# A minibinder on adenosylcobinamide kinase

The starting design is an 82-residue minibinder whose N-terminal segment pairs, backbone to backbone, with G135 to K139 of its target, adenosylcobinamide kinase from Peribacillus deserti. Helix 1 lies against target W133 and H134, helix 2 faces E96, R99 and Y131, and helix 3 reaches W133 and L136.

Target: MDLQLIIGGAYSGKRKYVRDRYLNYHLISAYNHDSIDEALSINKPVVVLEGFEQWIQEELSRKGSKEIRDLFAGYLHELLKMEREENIQVYLLMLEIGRGIVPVEERDRKWRDITGWVQQDAQNLCESVYYSWHGLVKKMK

Starting binder: SNYVVINDNRIYTDEELEAIAKMMRKNVYADFKRKGITSKEEQKEILIKKGKELIDMFESKDHQLMIKKLFKRLGVEVEIDN

Predicted structure:
């Protein structure tokens, strides 16, 4: 089993894709104010993480850009290790960030850049990457 | 089912593309409504941009043409760059 990455816009069907495949899974969601650390102690066959962009946003006032990227790269490596060693299937659901508008505010540019870097790091670690857009799911690798 | 996984292993028939387009149209316009995107011009612009992005995700000309046909069923003509 390898990390499964699903990228798509808000309401693009990412969560429903996993929910329709598994009767029993555990959701760790930034949108429910869960900590990403909680995922590393879950003993369930399927674990789903969502809201990476919000977890990143929460770090902006406390850490530099490299520091945040390294933090999330560390989480990604720990999740891969957990999956391989404990036979847990992990799904990463990541929000596609808009492309046509360059944020004027430095904080929003920092957030966009870091989110992009973390997504690229995830794509490099995951052997399966999917793009989801309103019912169309493309396997990227 | 509400999902179709497309990979490099198959080309869908016109009948299958129509069924996929019906599903996608329902989801896309629900999202346009949710986001308050009611201008037909803006909707077309979004569809064209996404179609180009999806076409660029395939190396195969056959798959690129398949996506073009799919988006034509969504109401837009998407150019394939050579």
């Amino acid at each position: 089993m390898d990390l499964q990455l699903i990228i798509g816009g808000a309401y693009s069907g990412k969560r429903k894709y996993v929910r329709d495949r598994y009767l029993n899974y555990h959701l760790i969601s930034a949108y429910n104010h869960d900590s990403i650390d909680e995922a590393l102690s879950i003993n369930k066959p399927v674990v789903v993480l969502e809201g990476f962009e919000q977890w990143i946003q929460e770090e902006l006032s406390r850490k530099g850009s490299k520091e945040i990227r390294d933090l999330f790269a560390g989480y990604l490596h720990e999740l891969l290790k957990m999956e391989r060693e404990e036979n847990i299937q992990v799904y990463l659901l990541m929000l596609e960030i808009g492309r046509g508008i360059v944020p004027v505010e430095e904080r929003d540019r920092k957030w966009r850049d870091i989110t992009g870097w973390v997504q690229q790091d995830a794509q490099n670690l995951c052997e399966s990457v999917y793009y989801s857009w309103h019912g169309l799911v493309k396997k990227m690798k | 089912s509400n999902y179709v996984v497309i990979n490099d292993n198959r080309i869908y028939t016109d009948e299958e593309l129509e069924a996929i387009a019906k599903m996608m149209r329902k989801n896309v316009y629900a999202d346009f409504k949710r986001k308050g995107i009611t201008s037909k011009e803006e909707q077309k612009e979004i569809l064209i941009k996404k179609g180009k992005e999806l076409i660029d995700m395939f190396e195969s000309k056959d798959h690129q043409l398949m996506i073009k046909k799919l988006f034509k069923r969504l109401g837009v003509e998407v150019e394939i760059d050579n």

All structures here, and all verdicts on whether binding rises, falls or holds, come from computation rather than measurement. Each variant makes substitutions in the incumbent, the best binder so far.

## The helices and the surface around target W133

What follows from M to R at position 23 and F to Y at position 58?

Predicted binding is much weaker. In helix 1, M23 rests on target G135, whereas R23 finds no lasting partner, perhaps because bare backbone suits a nonpolar neighbour better. Y58 keeps the loop's contact with target K138.

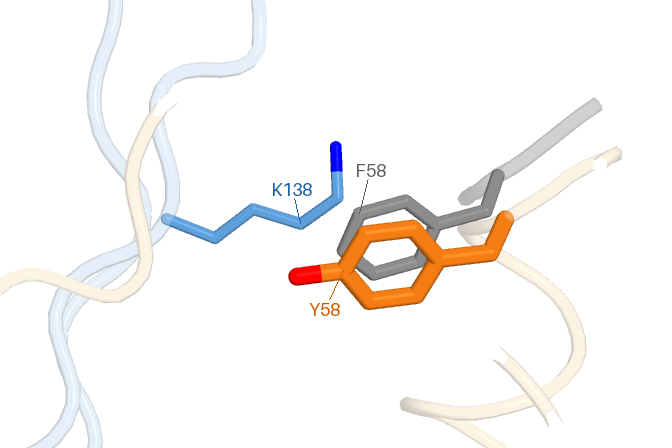
F to Y at position 58 beside target K138, with the old side chain gray, the new one orange and the target blue. Only one of the repeated predictions is pictured each time, with dashes for its possible hydrogen bonds; the text counts only contacts that most of the models share.

How about M to F at position 23 with L to M at position 54?

This variant is expected to be a weaker binder. F23 still covers target G135, and M54 in helix 2 adds L136 to its Y131 contact. However, binder N27 loses its hydrogen bond and K50 its salt bridge, which may outweigh the extra packing.

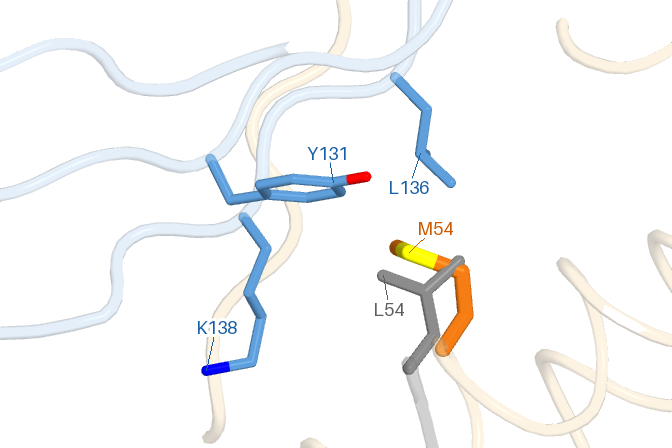
L to M at position 54, with target Y131, L136 and K138.

What do E to Q at position 53 and L to I at position 70 do?

They are predicted to strengthen binding, and the variant becomes the incumbent. Binder E53 pairs with target R99 but sits near the like-charged E96. Neutral Q53 trades that salt bridge for a hydrogen bond to E96, plausibly relieving repulsion. I70 lets go of target L136, and neither substitution is tested alone.

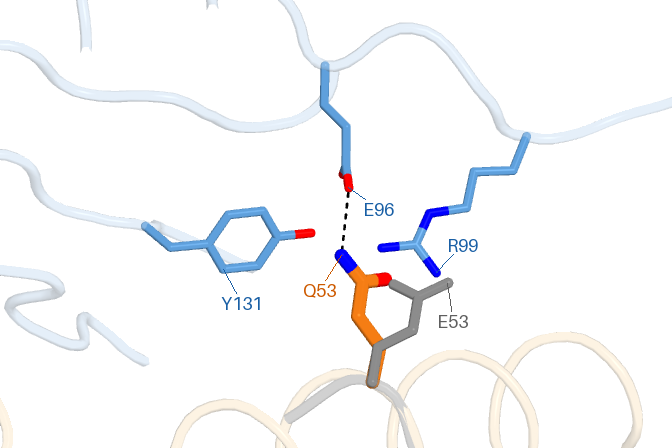
E to Q at position 53, with target E96, R99 and Y131.

And R to E at position 34 with Q to R at position 53?

The pair is expected to reduce affinity, although R53 forms a salt bridge with target E96. In helix 1, the shorter E34 only grazes target Y11, where R34 packs. Arginine at 53 may also be uncomfortable near target R99.

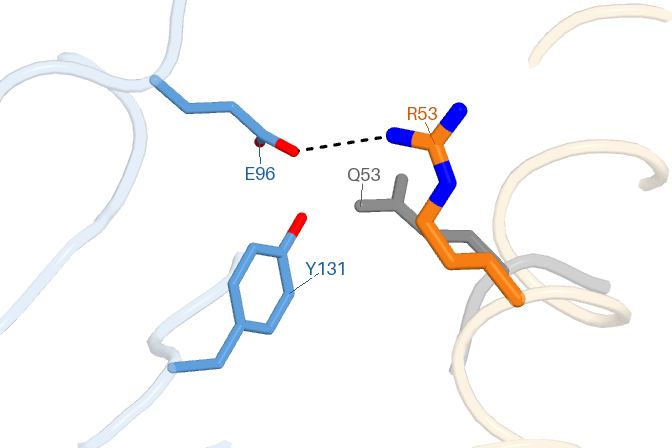
Q to R at position 53, with target E96 and Y131.

What happens with M to Y at position 24 and F to V at position 71?

Predicted binding is far weaker. Both original residues lie on target W133. Y24 touches H134 and L136 instead, and the small V71 no longer reaches. Despite some new packing elsewhere, binder V28 leaves W133, and D31's hydrogen bond and K50's salt bridge disappear, suggesting a disturbed fit around the tryptophan.

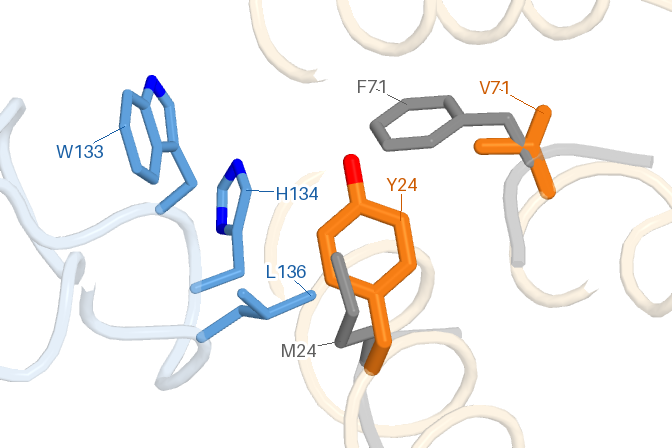
M to Y at position 24 and F to V at position 71, with target W133, H134 and L136.

## The strand pairing and the target's H134 loop

Does anything change with V to I at position 4 and K to L at position 49?

Predicted binding is essentially unchanged, and the incumbent stays. I4 keeps the backbone hydrogen bonds to target G135 and V137, which need no particular side chain. Binder K49 only brushes target R99, so little is lost when L49 makes no contact.

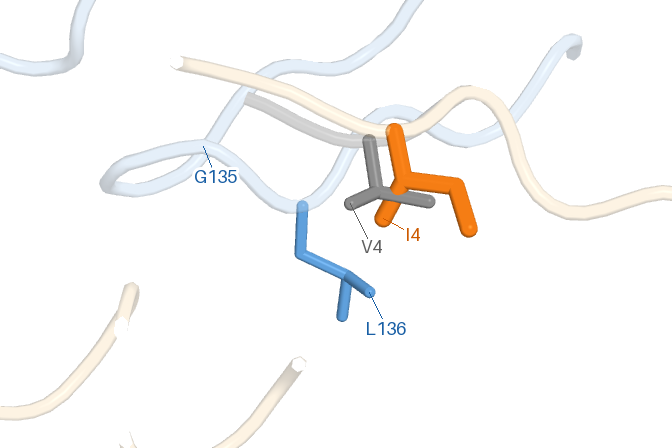
V to I at position 4, with target G135 and L136.

What about V to A at position 28 and Q to E at position 53?

The variant is expected to be a much weaker binder. V28 fits against target W133 and H134, but the pose shifts and the smaller A28 merely skims target I101. The restored E53 has no stable partner, and binder D31 loses its hydrogen bond to H134.

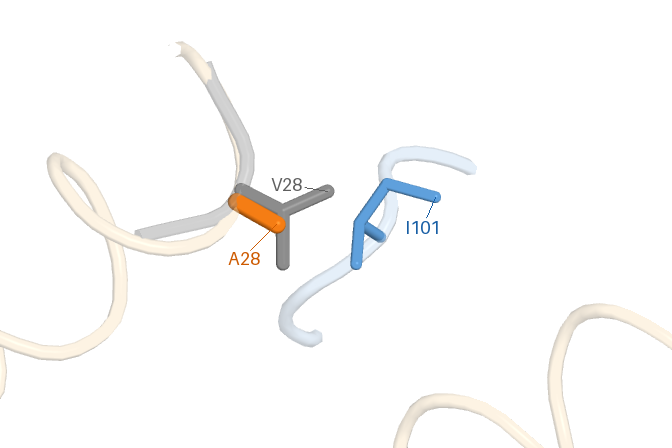
V to A at position 28 near target I101, with the old binder laid onto the new pose.

How do D to W at position 8 and V to I at position 28 fare?

They are predicted to weaken binding greatly, and no reliable pose emerges. Tryptophan cannot replace binder D8's salt bridge to target K138, and isoleucine may crowd the space beside W133, but both explanations are conjecture.

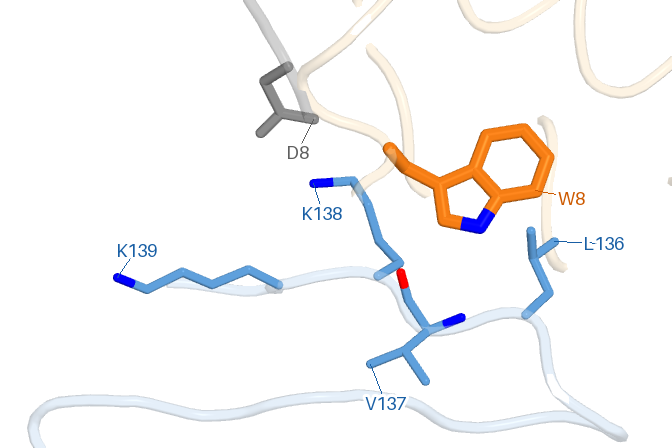
D to W at position 8 near target L136 to K139, with the variant laid onto the earlier pose.

What comes of V to E at position 28 and F to Q at position 58?

Predicted binding is much weaker, with the binder's placement uncertain. Nonpolar side chains that rest on target W133, H134 and K138 both turn polar. Burying a charge against the tryptophan would probably be costly.

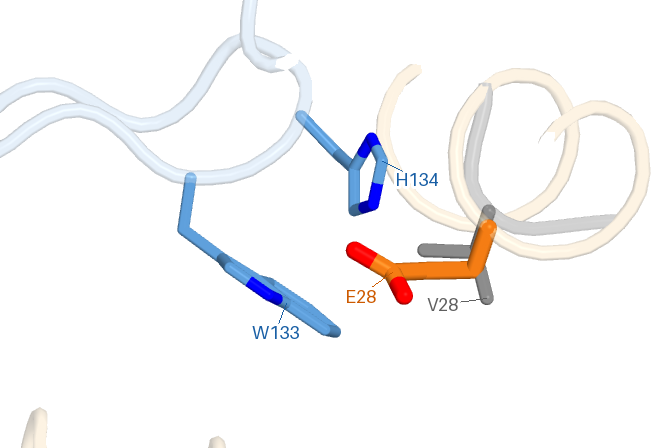
V to E at position 28 near target W133 and H134, with the variant laid onto the earlier pose.

And R to M at position 34 with K to H at position 50?

These are expected to reduce affinity sharply, leaving no trustworthy pose. Binder R34 leans on target Y11, while K50 forms a salt bridge with E96, hydrogen-bonds to Y131 and packs on W133. Histidine, shorter and mostly neutral, is unlikely to do all three jobs.

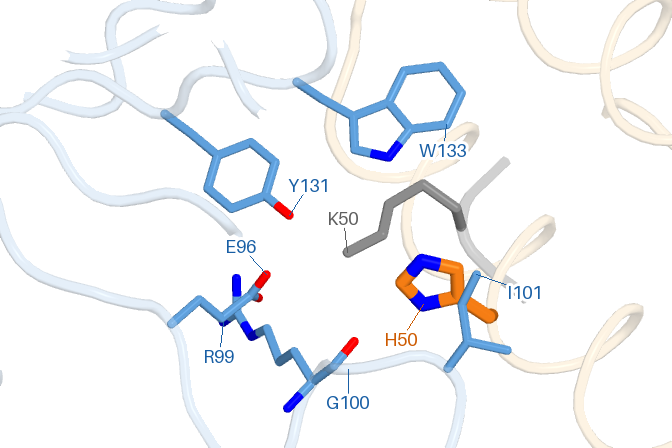
K to H at position 50, with target E96, R99, Y131 and W133.

What is the effect of V to L at position 5 and V to T at position 28?

The result is expected to be a weaker binder. L5 keeps target V137 but exchanges Y17 for Y130. T28 is valine's size yet hardly meets target W133 and H134, hinting that nonpolar character matters as well as shape.

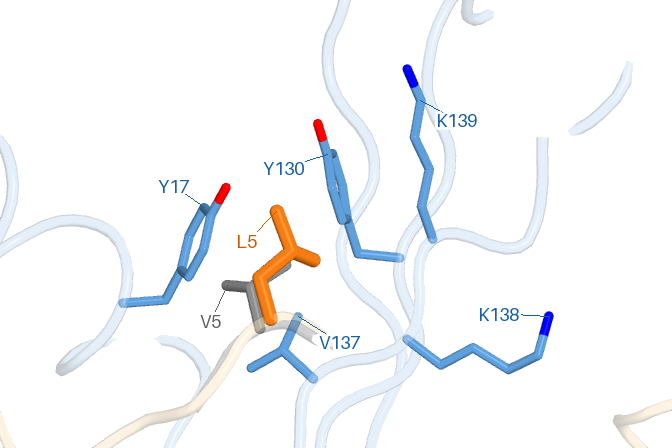
V to L at position 5, with target Y17, Y130 and V137.

Where do N to Y at position 2 and N to E at position 27 lead?

Predicted binding is weaker. Y2 gives up packing on target K16 for glancing contacts with D20 and G135. E27 gains a salt bridge to K16 but loses the hydrogen bond to target H134's backbone. That loss may count for more than this gain and new contacts at binder Y3 and I6.

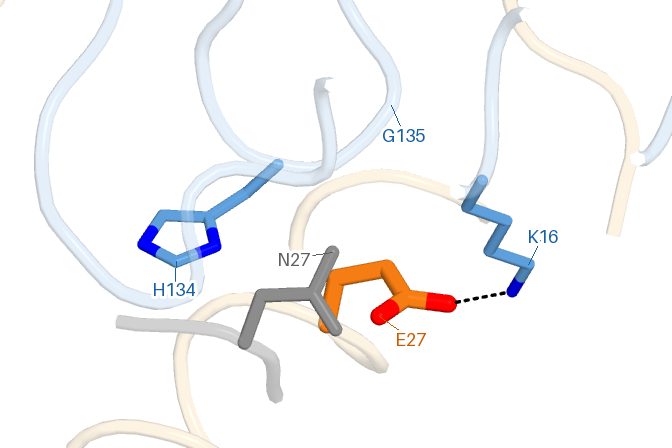
N to E at position 27, with target K16, H134 and G135.

## Helix 2 and the binder's N-terminal segment

What do D to G at position 8 and L to I at position 54 bring?

Affinity is expected to stay about level, so the incumbent is kept. G8 drops the salt bridge to target K138, which therefore seems dispensable here. I54 holds target L136 while swapping Y131 for W133, and extra packing by binder V4 and L47 may compensate.

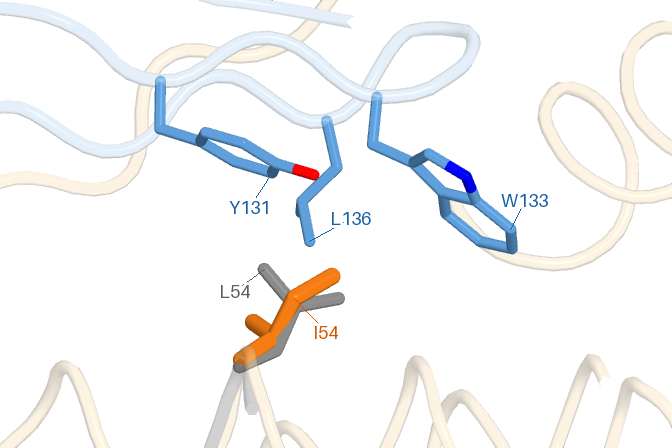
L to I at position 54, with target Y131, W133 and L136.

How about K to L at position 50 and M to L at position 57?

The pair is predicted to weaken binding. L50 still packs on target W133 but cannot make lysine's polar bonds to E96 and Y131. L57 keeps target M140 and trades Y131 for W133 and K138. Binder M24 and V28 slip off W133, and D31 loses its hydrogen bond.

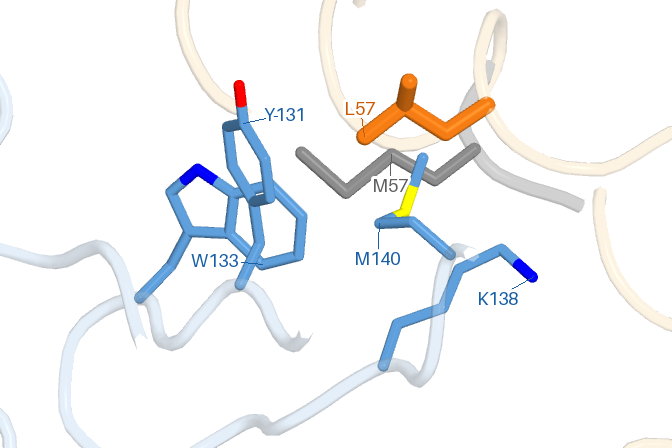
M to L at position 57, with target Y131, W133, K138 and M140.

What results from Y to D at position 3 and N to D at position 7?

They are expected to enhance affinity, and both pass into the new incumbent. D3 keeps target G135 and V137, loses Y17 and lies near the like-charged D20. Position 7 has no lasting contact before or after. These contacts do not explain the gain, though added negative charge might suit a site holding target K16, R21, K138 and K139.

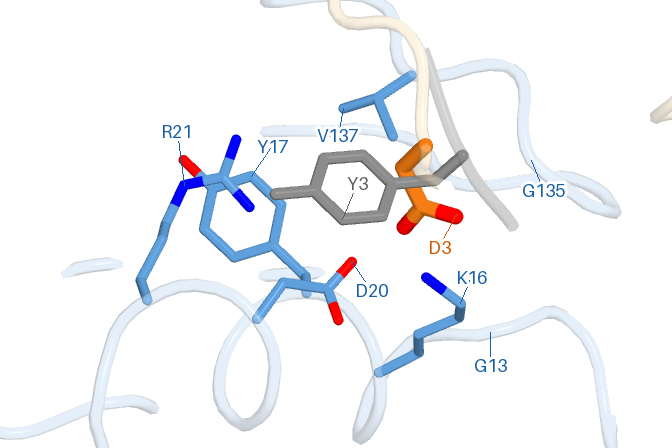
Y to D at position 3, with target K16, Y17, D20, R21, G135 and V137.

And K to I at position 50 with M to F at position 57?

Predicted binding is far weaker. I50, like leucine, retains only the W133 packing. The bulkier F57 adds target W133 to Y131 and M140, possibly displacing its neighbours: binder V28 leaves W133, L54 moves from Y131 to W133, and D31 loses its bond to H134.

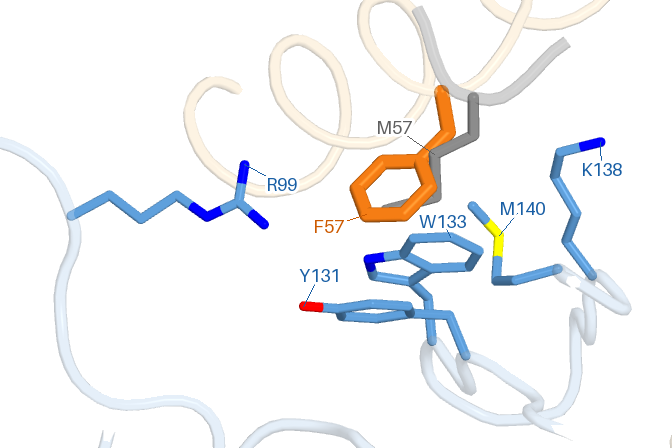
M to F at position 57, with target Y131, W133 and M140.

What follows from I to Y at position 6 and N to D at position 27?

The variant is expected to be a far weaker binder and has no dependable pose. Binder I6 packs on target L136 within the strand pairing, where a ring may not fit. D27 lacks the amide that probably donates N27's hydrogen bond to target H134.

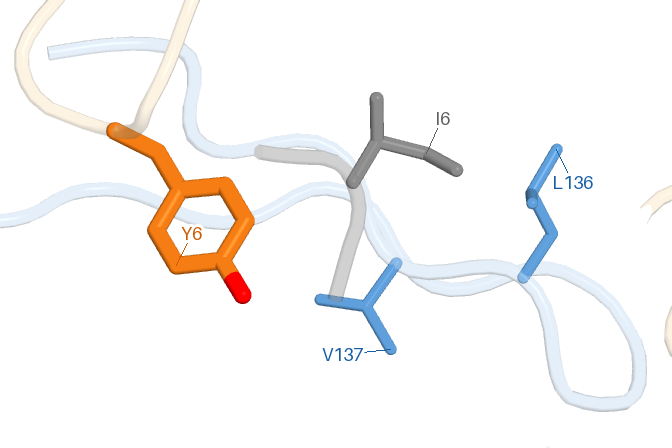
I to Y at position 6 near target L136 and V137, with the variant laid onto the earlier pose.

What if D to L at position 8 accompanies N to D at position 27?

Predicted binding is weaker. D27 touches target H134 without the hydrogen bond. L8 replaces the K138 salt bridge with packing on target L136 to K138 and a backbone bond to V137. Binder I6 now pairs with G135, which V4 and D3 leave, suggesting that the strand slides out of register.

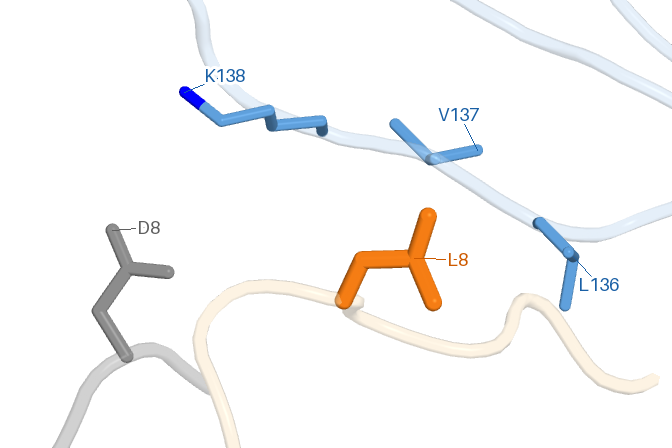
D to L at position 8 near target L136, V137 and K138, with the old binder laid onto the new pose.

## The interface as a whole

The best design carries Y to D at position 3, N to D at position 7, E to Q at position 53 and L to I at position 70. It is expected to be a much stronger binder than the start, and its interface is modelled with confidence.

Final binder: SNDVVIDDNRIYTDEELEAIAKMMRKNVYADFKRKGITSKEEQKEILIKKGKQLIDMFESKDHQLMIKKIFKRLGVEVEIDN

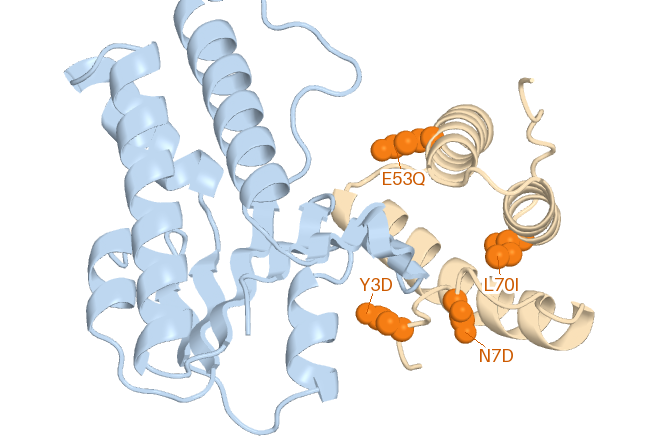
The final complex, with the target pale blue, the binder pale orange and side chains differing from the start as orange spheres.

Because substitutions come in pairs, preferences at single positions are inferences. The predictions favor backbone pairing of binder positions 4 and 6 with target G135 and V137, and nonpolar cover for the target's Y131, W133 and L136 from binder I6, M24, V28, L54, M57 and F71. Positions 4 and 54 tolerate isoleucine, while every variant replacing V28 fares worse.

Among polar contacts, they favor binder N27 and D31 hydrogen-bonding to target H134, a long, positive K50 reaching E96 and Y131, and a neutral Q53 beside E96 and R99. Aspartates at positions 3 and 7 are favored together. The models argue against acids at 27, polar residues at 28, larger rings at 6, 24 or 57, and any added packing or salt bridge that costs the existing hydrogen bonds around target H134.